Engineer: An arginine on one of the target's helices meets every CDR of the starting nanobody. The target is a RelE/ParE family toxin from a type II toxin-antitoxin system in Brevundimonas.

Target sequence: MPLRLVVAPLAQSQIDVILRTSTVDFGEAAGARYRMLLASAFRLLAEHPTHAVSRSLSLDHETVRLFHLRHARHLMTPRDRVASPRHVIAYRHDDLRIEIAQVLHDRMDIPARLR

Starting nanobody: QVQLQESGGGLVQAGGSLRLSCAASGRTDGINAMGWFRQAPGKEREFVAAIGWISGRTNYADSVKGRFTISRDNAKNTVYLQMNSLKPEDTAVYYCAAARLTVNFREEEYWGQGTQVTVSS

Predicted structure:
């Protein structure tokens, strides 16, 4: 079975902002496609928490993994595909569950945001 | 909102084979894994095998490794369990299970009604 998925409160807040912004800037259909992209990426990571395209980032007291949403585009049908996703999923996992810790724009200083 | 229908159970002699099927219907978008559990009389339900819906990664209980093979047909939303070299200890009700992740990031778990497998000596 895939790992149990938990979306941390900070990540949920970040997701809400991302989806709202996508809807405002590009319409309801674009927002819906971005939501589906996030869900597809979370499903993939729950199945493969150490997916080959994800990367480890070592912090003082923990290791966090990073997965750029561009690598989940192919999970969507062409009709539903997001053209240029700009966000990175920061997550942790153990043997039982995966936690989505943050969802950050790829232009941010990601190590600084994870401290 | 996902319905799971098992088939393929029955009576078989020890050393024999059976193939179970489980078809998912309803709100099948977002299924990310399907698998099999079993429950023998007087015992707790135990994990048998699972397969990931995106990658096809498989997992097996130690008691069935090398004898059972799980496979999938994503176009039909169907999972199969090929059970070879069956033992009387494999006698149980076999339950199909599915894990689904919604677009609102909620986990959901669904179960079939079960199919009886009986292995006679």
């Amino acid at each position: 079975m895939p790992l149990r998925l938990v979306v941390a409160p900070l990540a949920q807040s970040q997701i809400d902002v991302i989806l709202r912004t996508s809807t405002v800037d590009f319409g309801e259909a674009a927002g819906a496609r971005y939501r589906m992209l996030l869900a597809s990426a979370f499903r993939l990571l729950a199945e493969h928490p150490t997916h080959a395209v994800s990367r480890s980032l070592s912090l003082d007291h923990e290791t966090v993994r990073l997965f750029h949403l561009r690598h989940a585009r192919h999970l969507m049908t062409p009709r539903d595909r997001v053209a240029s996703p700009r966000h990175v999923i920061a997550y942790r996992h153990d043997d039982l569950r995966i936690e989505i810790a943050q969802v950050l724009h790829d232009r941010m200083d990601i190590p600084a945001r994870l401290r | 909102q996902v319905q799971l229908q098992e088939s393929g159970g029955g009576l078989v002699q020890a050393g024999g084979s059976l193939r179970l099927s489980c078809a998912a219907s309803g709100r099948t978008d977002g299924i990310n894994a399907m698998g099999w559990f079993r429950q023998a009389p007087g015992k707790e339900r135990e994990f048998v095998a699972a397969i990931g819906w995106i990658s096809g990664r498989t997992n097996y209980a130690d008691s069935v490794k090398g004898r059972f093979t799980i496979s999938r047909d994503n176009a039909k939303n169907t999972v199969y369990l090929q059970m070879n070299s069956l033992k009387p200890e494999d006698t149980a009700v076999y339950y199909c299970a599915a894990a689904r992740l919604t677009v609102n990031f909620r986990e959901e778990e669904y179960w079939g009604q079960g199919t009886q497998v009986t292995v006679s000596s």

Analyst: That arginine is R43, numbering each chain sequentially rather than by an antibody scheme. All structures here are computed, and effects on binding are judged from those models, not measured. Substituted residues are the nanobody's, and the partners they touch are the target's.

Engineer: In CDR2, I54 rests against R43 and makes a backbone hydrogen bond to E47. Give me a call on I54→Y: keep, cut, or indifferent?

Analyst: Cut; predicted binding worsens. The variant has no reliable placement on the target. Perhaps tyrosine's ring fits less well than isoleucine's compact branch.

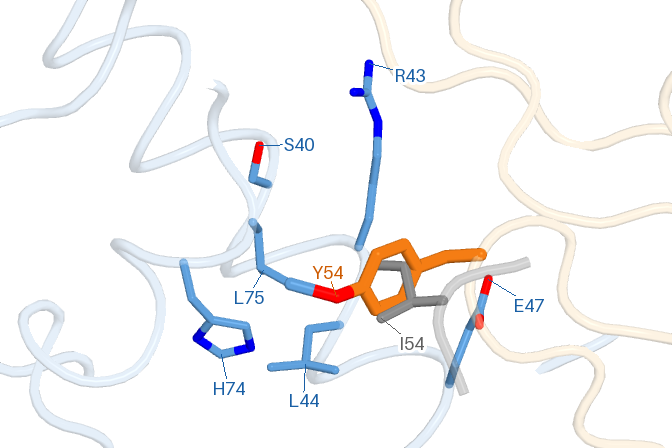
I54→Y near target R43, L44 and E47, with the old side chain gray, the new one orange and target residues blue. Dashes in these pictures mark polar contacts in a single prediction; only those that persist from model to model count as bonds in the text.

Engineer: In CDR1, G30 grazes R43 and I31 makes a backbone hydrogen bond to it. In CDR3, F105 nestles among I15, L38, A39 and F42. Predict the outcome of G30→E, I31→Y and F105→M on complex formation.

Analyst: It is predicted to be disfavoured, with no dependable pose. Removing an aromatic ring from that hydrophobic patch may hurt, but the three effects cannot be separated.

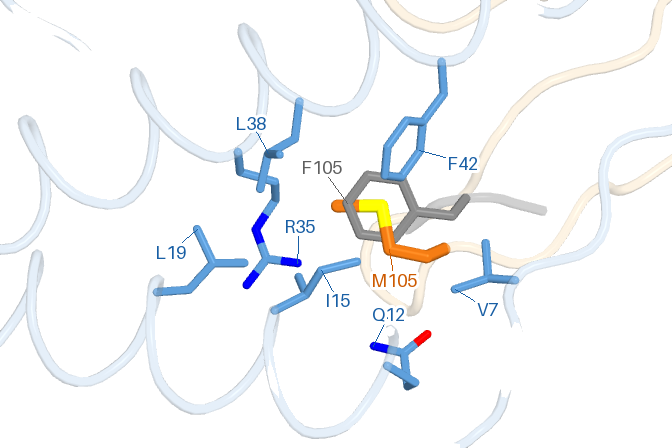
F105→M among target I15, L38 and F42.

Engineer: A33 in CDR1 lies against P2. In which direction does A33→I push binding?

Analyst: Nowhere much; predicted binding stays about level, so the starting design remains the current lead. Isoleucine still touches P2, while hydrogen bonds from nanobody S55 to H48 and V103 to R35 disappear. The extra bulk seems to buy nothing.

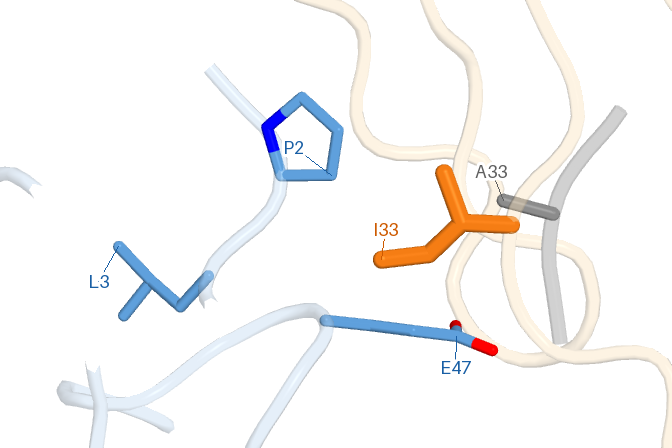
A33→I beside target P2, L3 and E47.

Engineer: R57 in CDR2 leans on H48. Keep, cut, or indifferent on R57→L?

Analyst: Keep; predicted binding improves greatly, making this the current lead. L57 still meets H48. Nanobody S55 gains packing against E47 and L101 a backbone hydrogen bond to R43, though the S55 bond to H48 and the V103 bond to R35 go. A shorter, uncharged side chain probably settles against the histidine more easily.

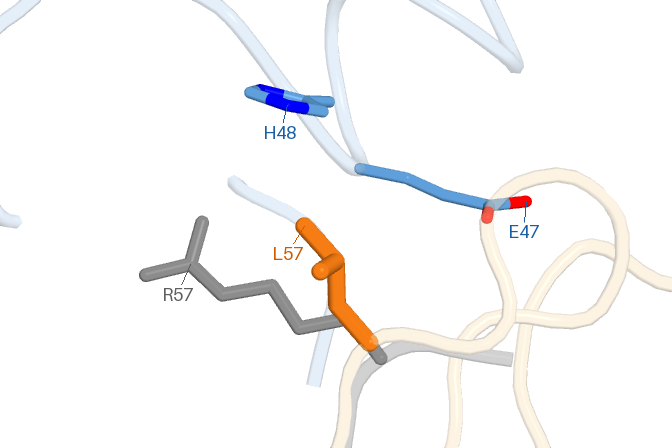
R57→L beside target E47 and H48.

Engineer: G30 only brushes R43, while S55 touches E47 and hydrogen-bonds to it through backbone and side chain. What do G30→E and S55→V do to complex formation?

Analyst: It is predicted to be favoured, and both join the current lead. E30 forms a salt bridge with R43. V55 retains the packing and backbone bond to E47, and nanobody G56 and L57 add their own backbone bonds to it. L57 also gains packing there, while I54 loses it and N32 leaves P2. Charge pairing, a better seated CDR2, or both could be responsible.

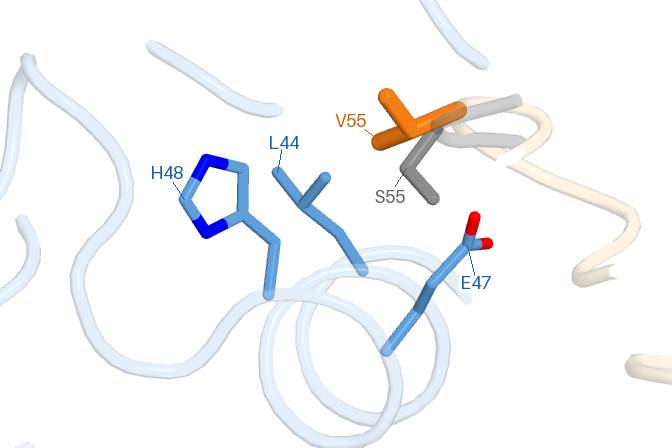
S55→V near target L44, E47 and H48.

Engineer: E30 pairs with R43, I54 contacts R43, L44, L75 and E47, and V103 in CDR3 lies on R35 and M36. Which way do E30→W, I54→W and V103→Y push binding?

Analyst: Sharply downward in the prediction, with no trustworthy pose. Three large aromatics may crowd the interface, and tryptophan cannot supply the salt bridge.

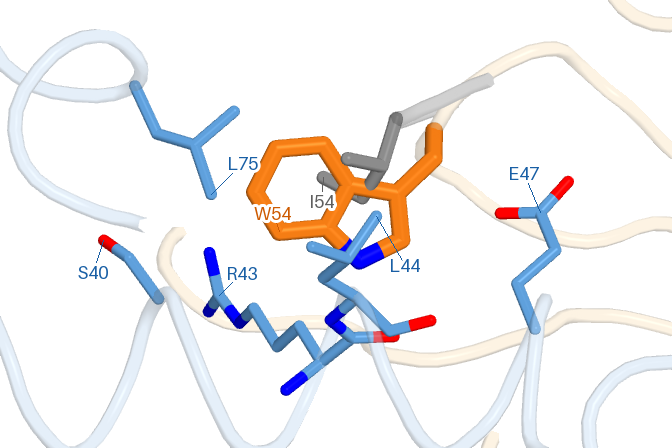
I54→W near target R43, L44 and L75.

Engineer: N32 in CDR1 touches R43, and N59 in CDR2 hydrogen-bonds to the backbone of M1. Your call on N32→K with N59→W?

Analyst: Cut; predicted binding is far worse. No convincing complex emerges, so there are no new contacts to explain why the pair fails in this background.

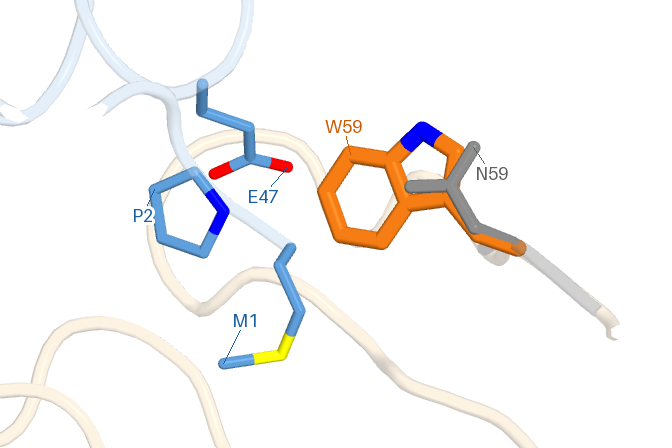
N59→W laid onto the current lead's pose, near target M1, P2 and E47.

Engineer: N59 has that bond to M1, while E109 in CDR3 has no lasting target contact. Predict complex formation with N59→W and E109→Y.

Analyst: It is predicted to be strongly disfavoured, and the placement is uncertain. Either substitution could be responsible, since even a residue away from the target can affect loop shape or overall charge.

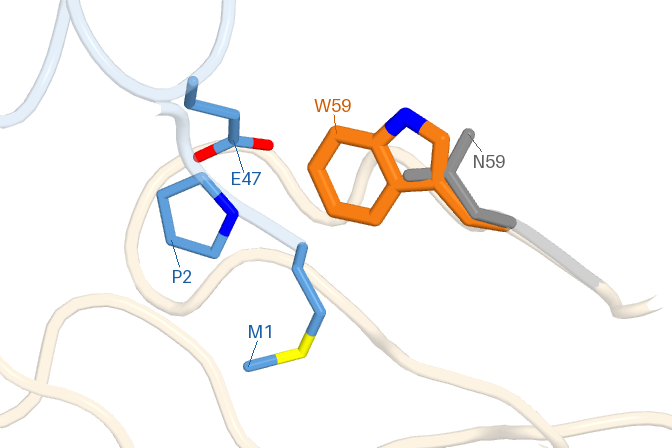
N59→W superimposed on the current lead's pose, beside target M1, P2 and E47.

Engineer: Again, N32 sits against R43 and E109 has no steady partner. In which direction do N32→K and E109→Y push binding?

Analyst: Steeply downward, as modelled, without a reliable pose. Both make the nanobody more positive, which may suit an arginine-bearing site poorly.

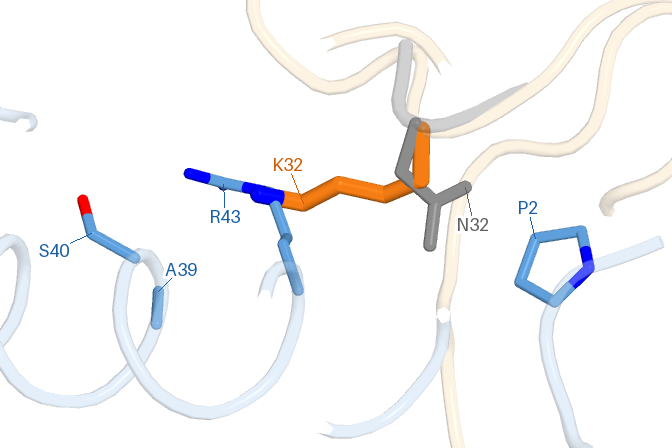
N32→K laid onto the current lead's pose, near target P2, S40 and R43.

Engineer: N32 meets R43, A50 in CDR2 touches M1, and F105 occupies the hydrophobic patch around F42. Keep, cut, or indifferent on N32→S, A50→R and F105→R?

Analyst: Cut; expected binding worsens greatly, and no credible arrangement appears. Putting arginines against nonpolar surfaces is plausibly costly, though no single substitution can be blamed.

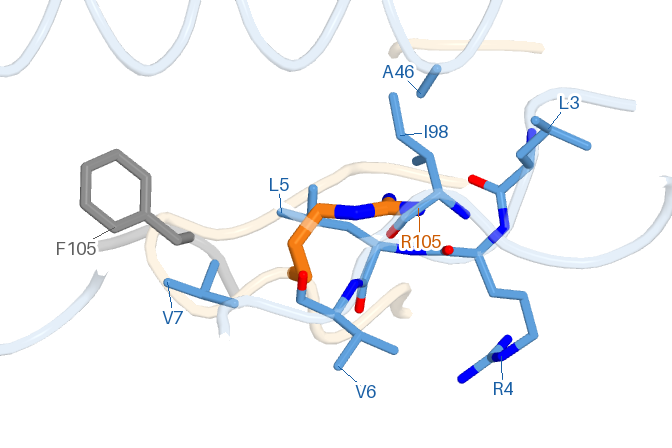
F105→R overlaid on the current lead's pose, near target R4, L5 and V7.

Engineer: A33 rests on P2, G52 in CDR2 skims E47, and N59 bonds to M1. How do A33→P, G52→S and N59→Y affect complex formation?

Analyst: It is predicted to be strongly disfavoured. The nanobody shifts, and none of the new residues holds a target contact. Its G56 and L57 lose their bonds to E47, and A50 leaves M1. Adding proline or replacing glycine may reshape the loops.

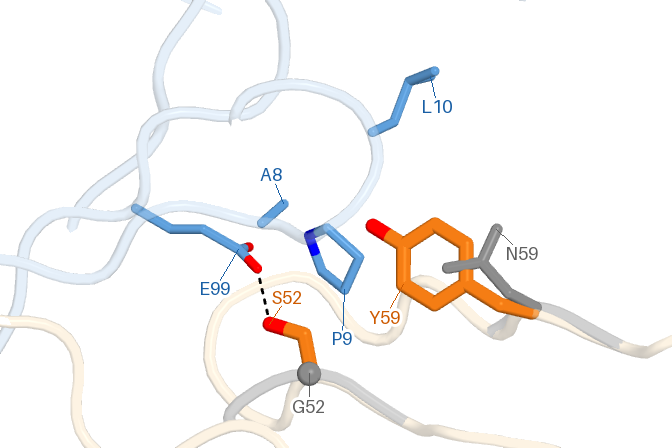
N59→Y and G52→S, with the earlier nanobody laid onto the variant's pose, near target A8, P9 and L10.

Engineer: N32 touches R43, N59 bonds to M1, and A99 in CDR3 has no steady partner. Which way do N32→K, N59→W and A99→E push binding?

Analyst: Upward in the prediction, and all three enter the current lead. K32 lies against P2 and hydrogen-bonds to the backbone of L3. W59 covers M1 and P2, while nanobody A50 loses M1. The same variant without A99→E fares far worse, so the glutamate makes the difference in this combination. Yet it only grazes M1, which hardly explains the effect. It may balance the new lysine's charge.

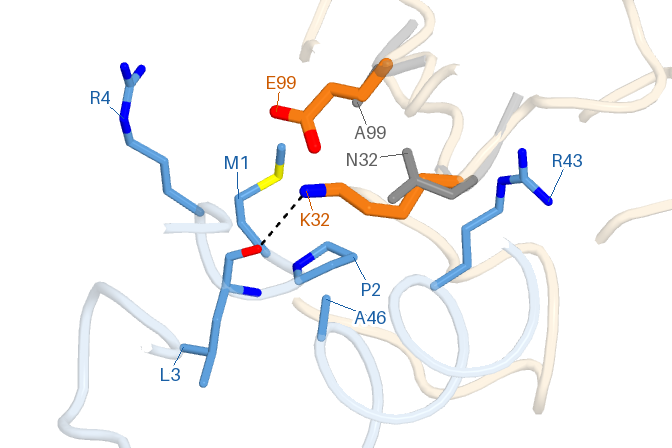
N32→K and A99→E near target M1, P2, L3 and R43.

Engineer: V55 holds E47, and L101 in CDR3 lies against L5, F42 and R43. Give me a call on V55→H with L101→M.

Analyst: Cut; predicted binding worsens. Both new residues preserve the old contacts, and H55 even adds packing and a hydrogen bond to target H51. The contacts do not account for the decline.

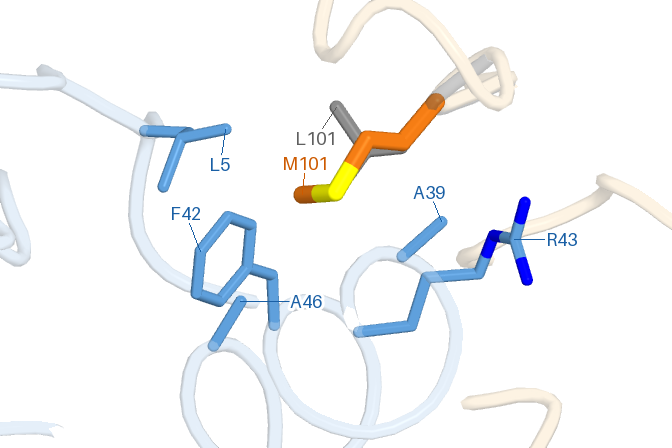
L101→M among target L5, F42 and R43.

Engineer: D29 in CDR1 has no stable contact, G52 skims E47, and I54 sits on R43, L44 and L75. Predict complex formation with D29→S, G52→T and I54→K.

Analyst: It is predicted to be heavily disfavoured, with no dependable pose. Lysine may be repelled by R43, or threonine may strain CDR2, but neither effect is isolated.

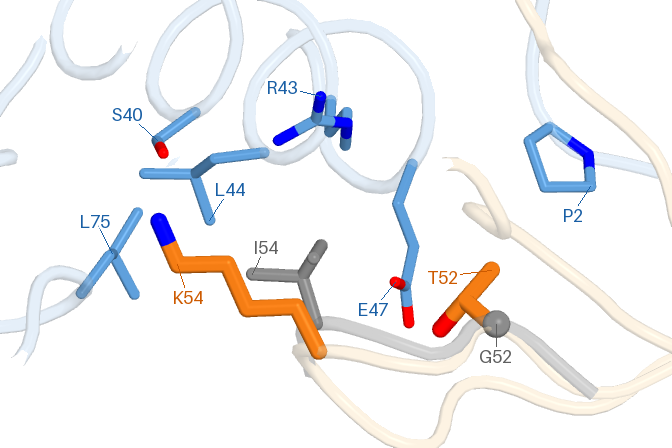
I54→K and G52→T laid onto the current lead's pose, near target R43, L44 and E47.

Engineer: In CDR2, W53 and V55 make backbone bonds to E47, V55 also presses against it, and W59 covers M1 and P2. Where do W53→S, V55→S and W59→N push binding?

Analyst: Far downward, as computed. Both serines keep the backbone bonds, and S55 adds a side-chain bond to E47. However, N59 scarcely reaches M1, and nanobody L57 loses H48. Reduced nonpolar packing is a plausible cause.

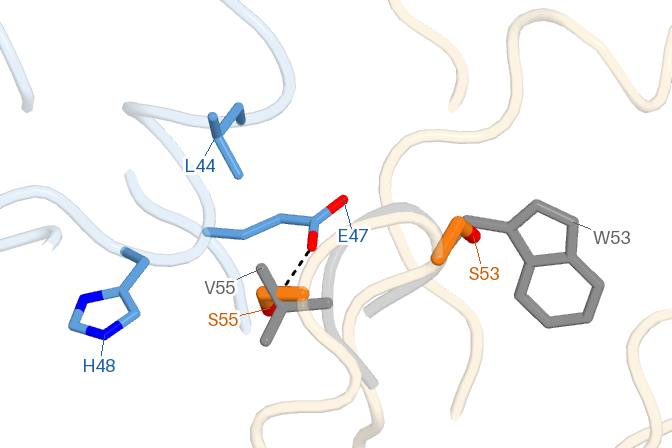
V55→S and W53→S near target L44, E47 and H48.

Engineer: V55 has its packing and backbone bond with E47. Keep, cut, or indifferent on V55→S alone?

Analyst: Cut; predicted binding worsens greatly. S55 keeps both contacts and adds a hydrogen bond to E47, and nanobody K32 gains contact with R43. But G56 and L57 lose their backbone bonds to E47, and L57 its packing there. Valine probably holds CDR2 in a shape that grips the glutamate, which seems worth more than serine's extra bond.

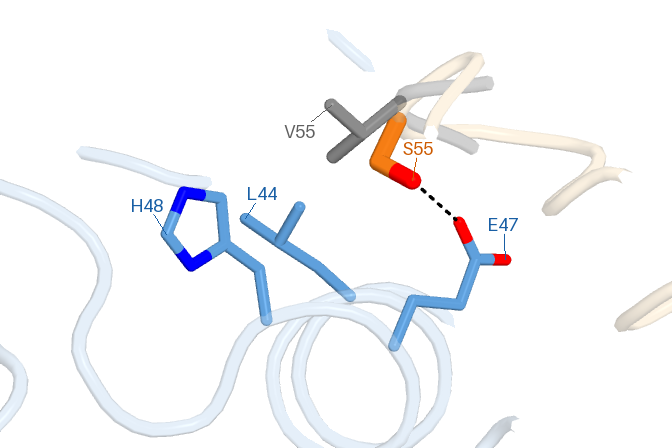
V55→S beside target L44, E47 and H48.

Engineer: Which design comes out best overall?

Analyst: The one carrying G30→E, N32→K, S55→V, R57→L, N59→W and A99→E. It is predicted to bind far better than the start, with a confidently modelled interface.

Its sequence: QVQLQESGGGLVQAGGSLRLSCAASGRTDEIKAMGWFRQAPGKEREFVAAIGWIVGLTWYADSVKGRFTISRDNAKNTVYLQMNSLKPEDTAVYYCAAERLTVNFREEEYWGQGTQVTVSS

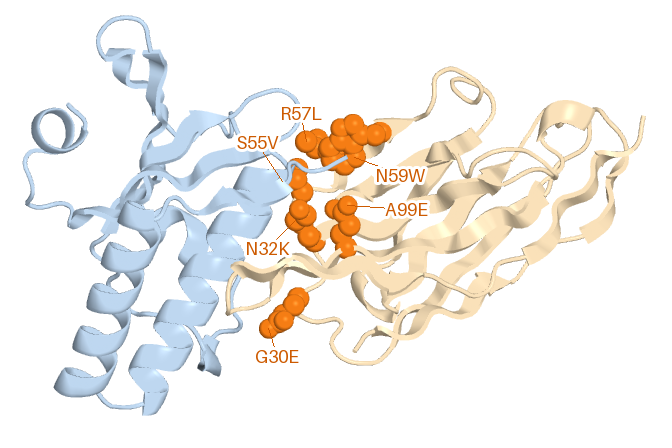
The whole final complex, with the target pale blue, the nanobody pale orange and side chains that differ from the start as orange spheres.

Engineer: What does this target want from a binder?

Analyst: The predictions favour a CDR2 whose backbone, from W53 through L57, hydrogen-bonds to target E47. Moderately sized hydrophobic side chains suit this loop: isoleucine at 54 against R43, L44 and L75, valine at 55, and leucine at 57 against H48. Single substitutions support each choice.

At the target's N-terminus, they favour nanobody K32 and W59 when E99 accompanies them. Nanobody E30 lies against R43, although its salt bridge is absent from the final model and its own contribution is never isolated. CDR3 retains L101 against L5, F42 and R43, and aromatic F105 among I15, L38, A39 and F42. Its V103 and N104 hydrogen-bond to R35, and its E107 to the backbone of L5.

The predictions argue against tyrosine at 54, serine at 55 and arginine at 57. Less certainly, because the evidence comes from combined substitutions, they discourage replacing F105 or G52, putting tryptophan or lysine at 54, and adding positive charge with nothing to balance it.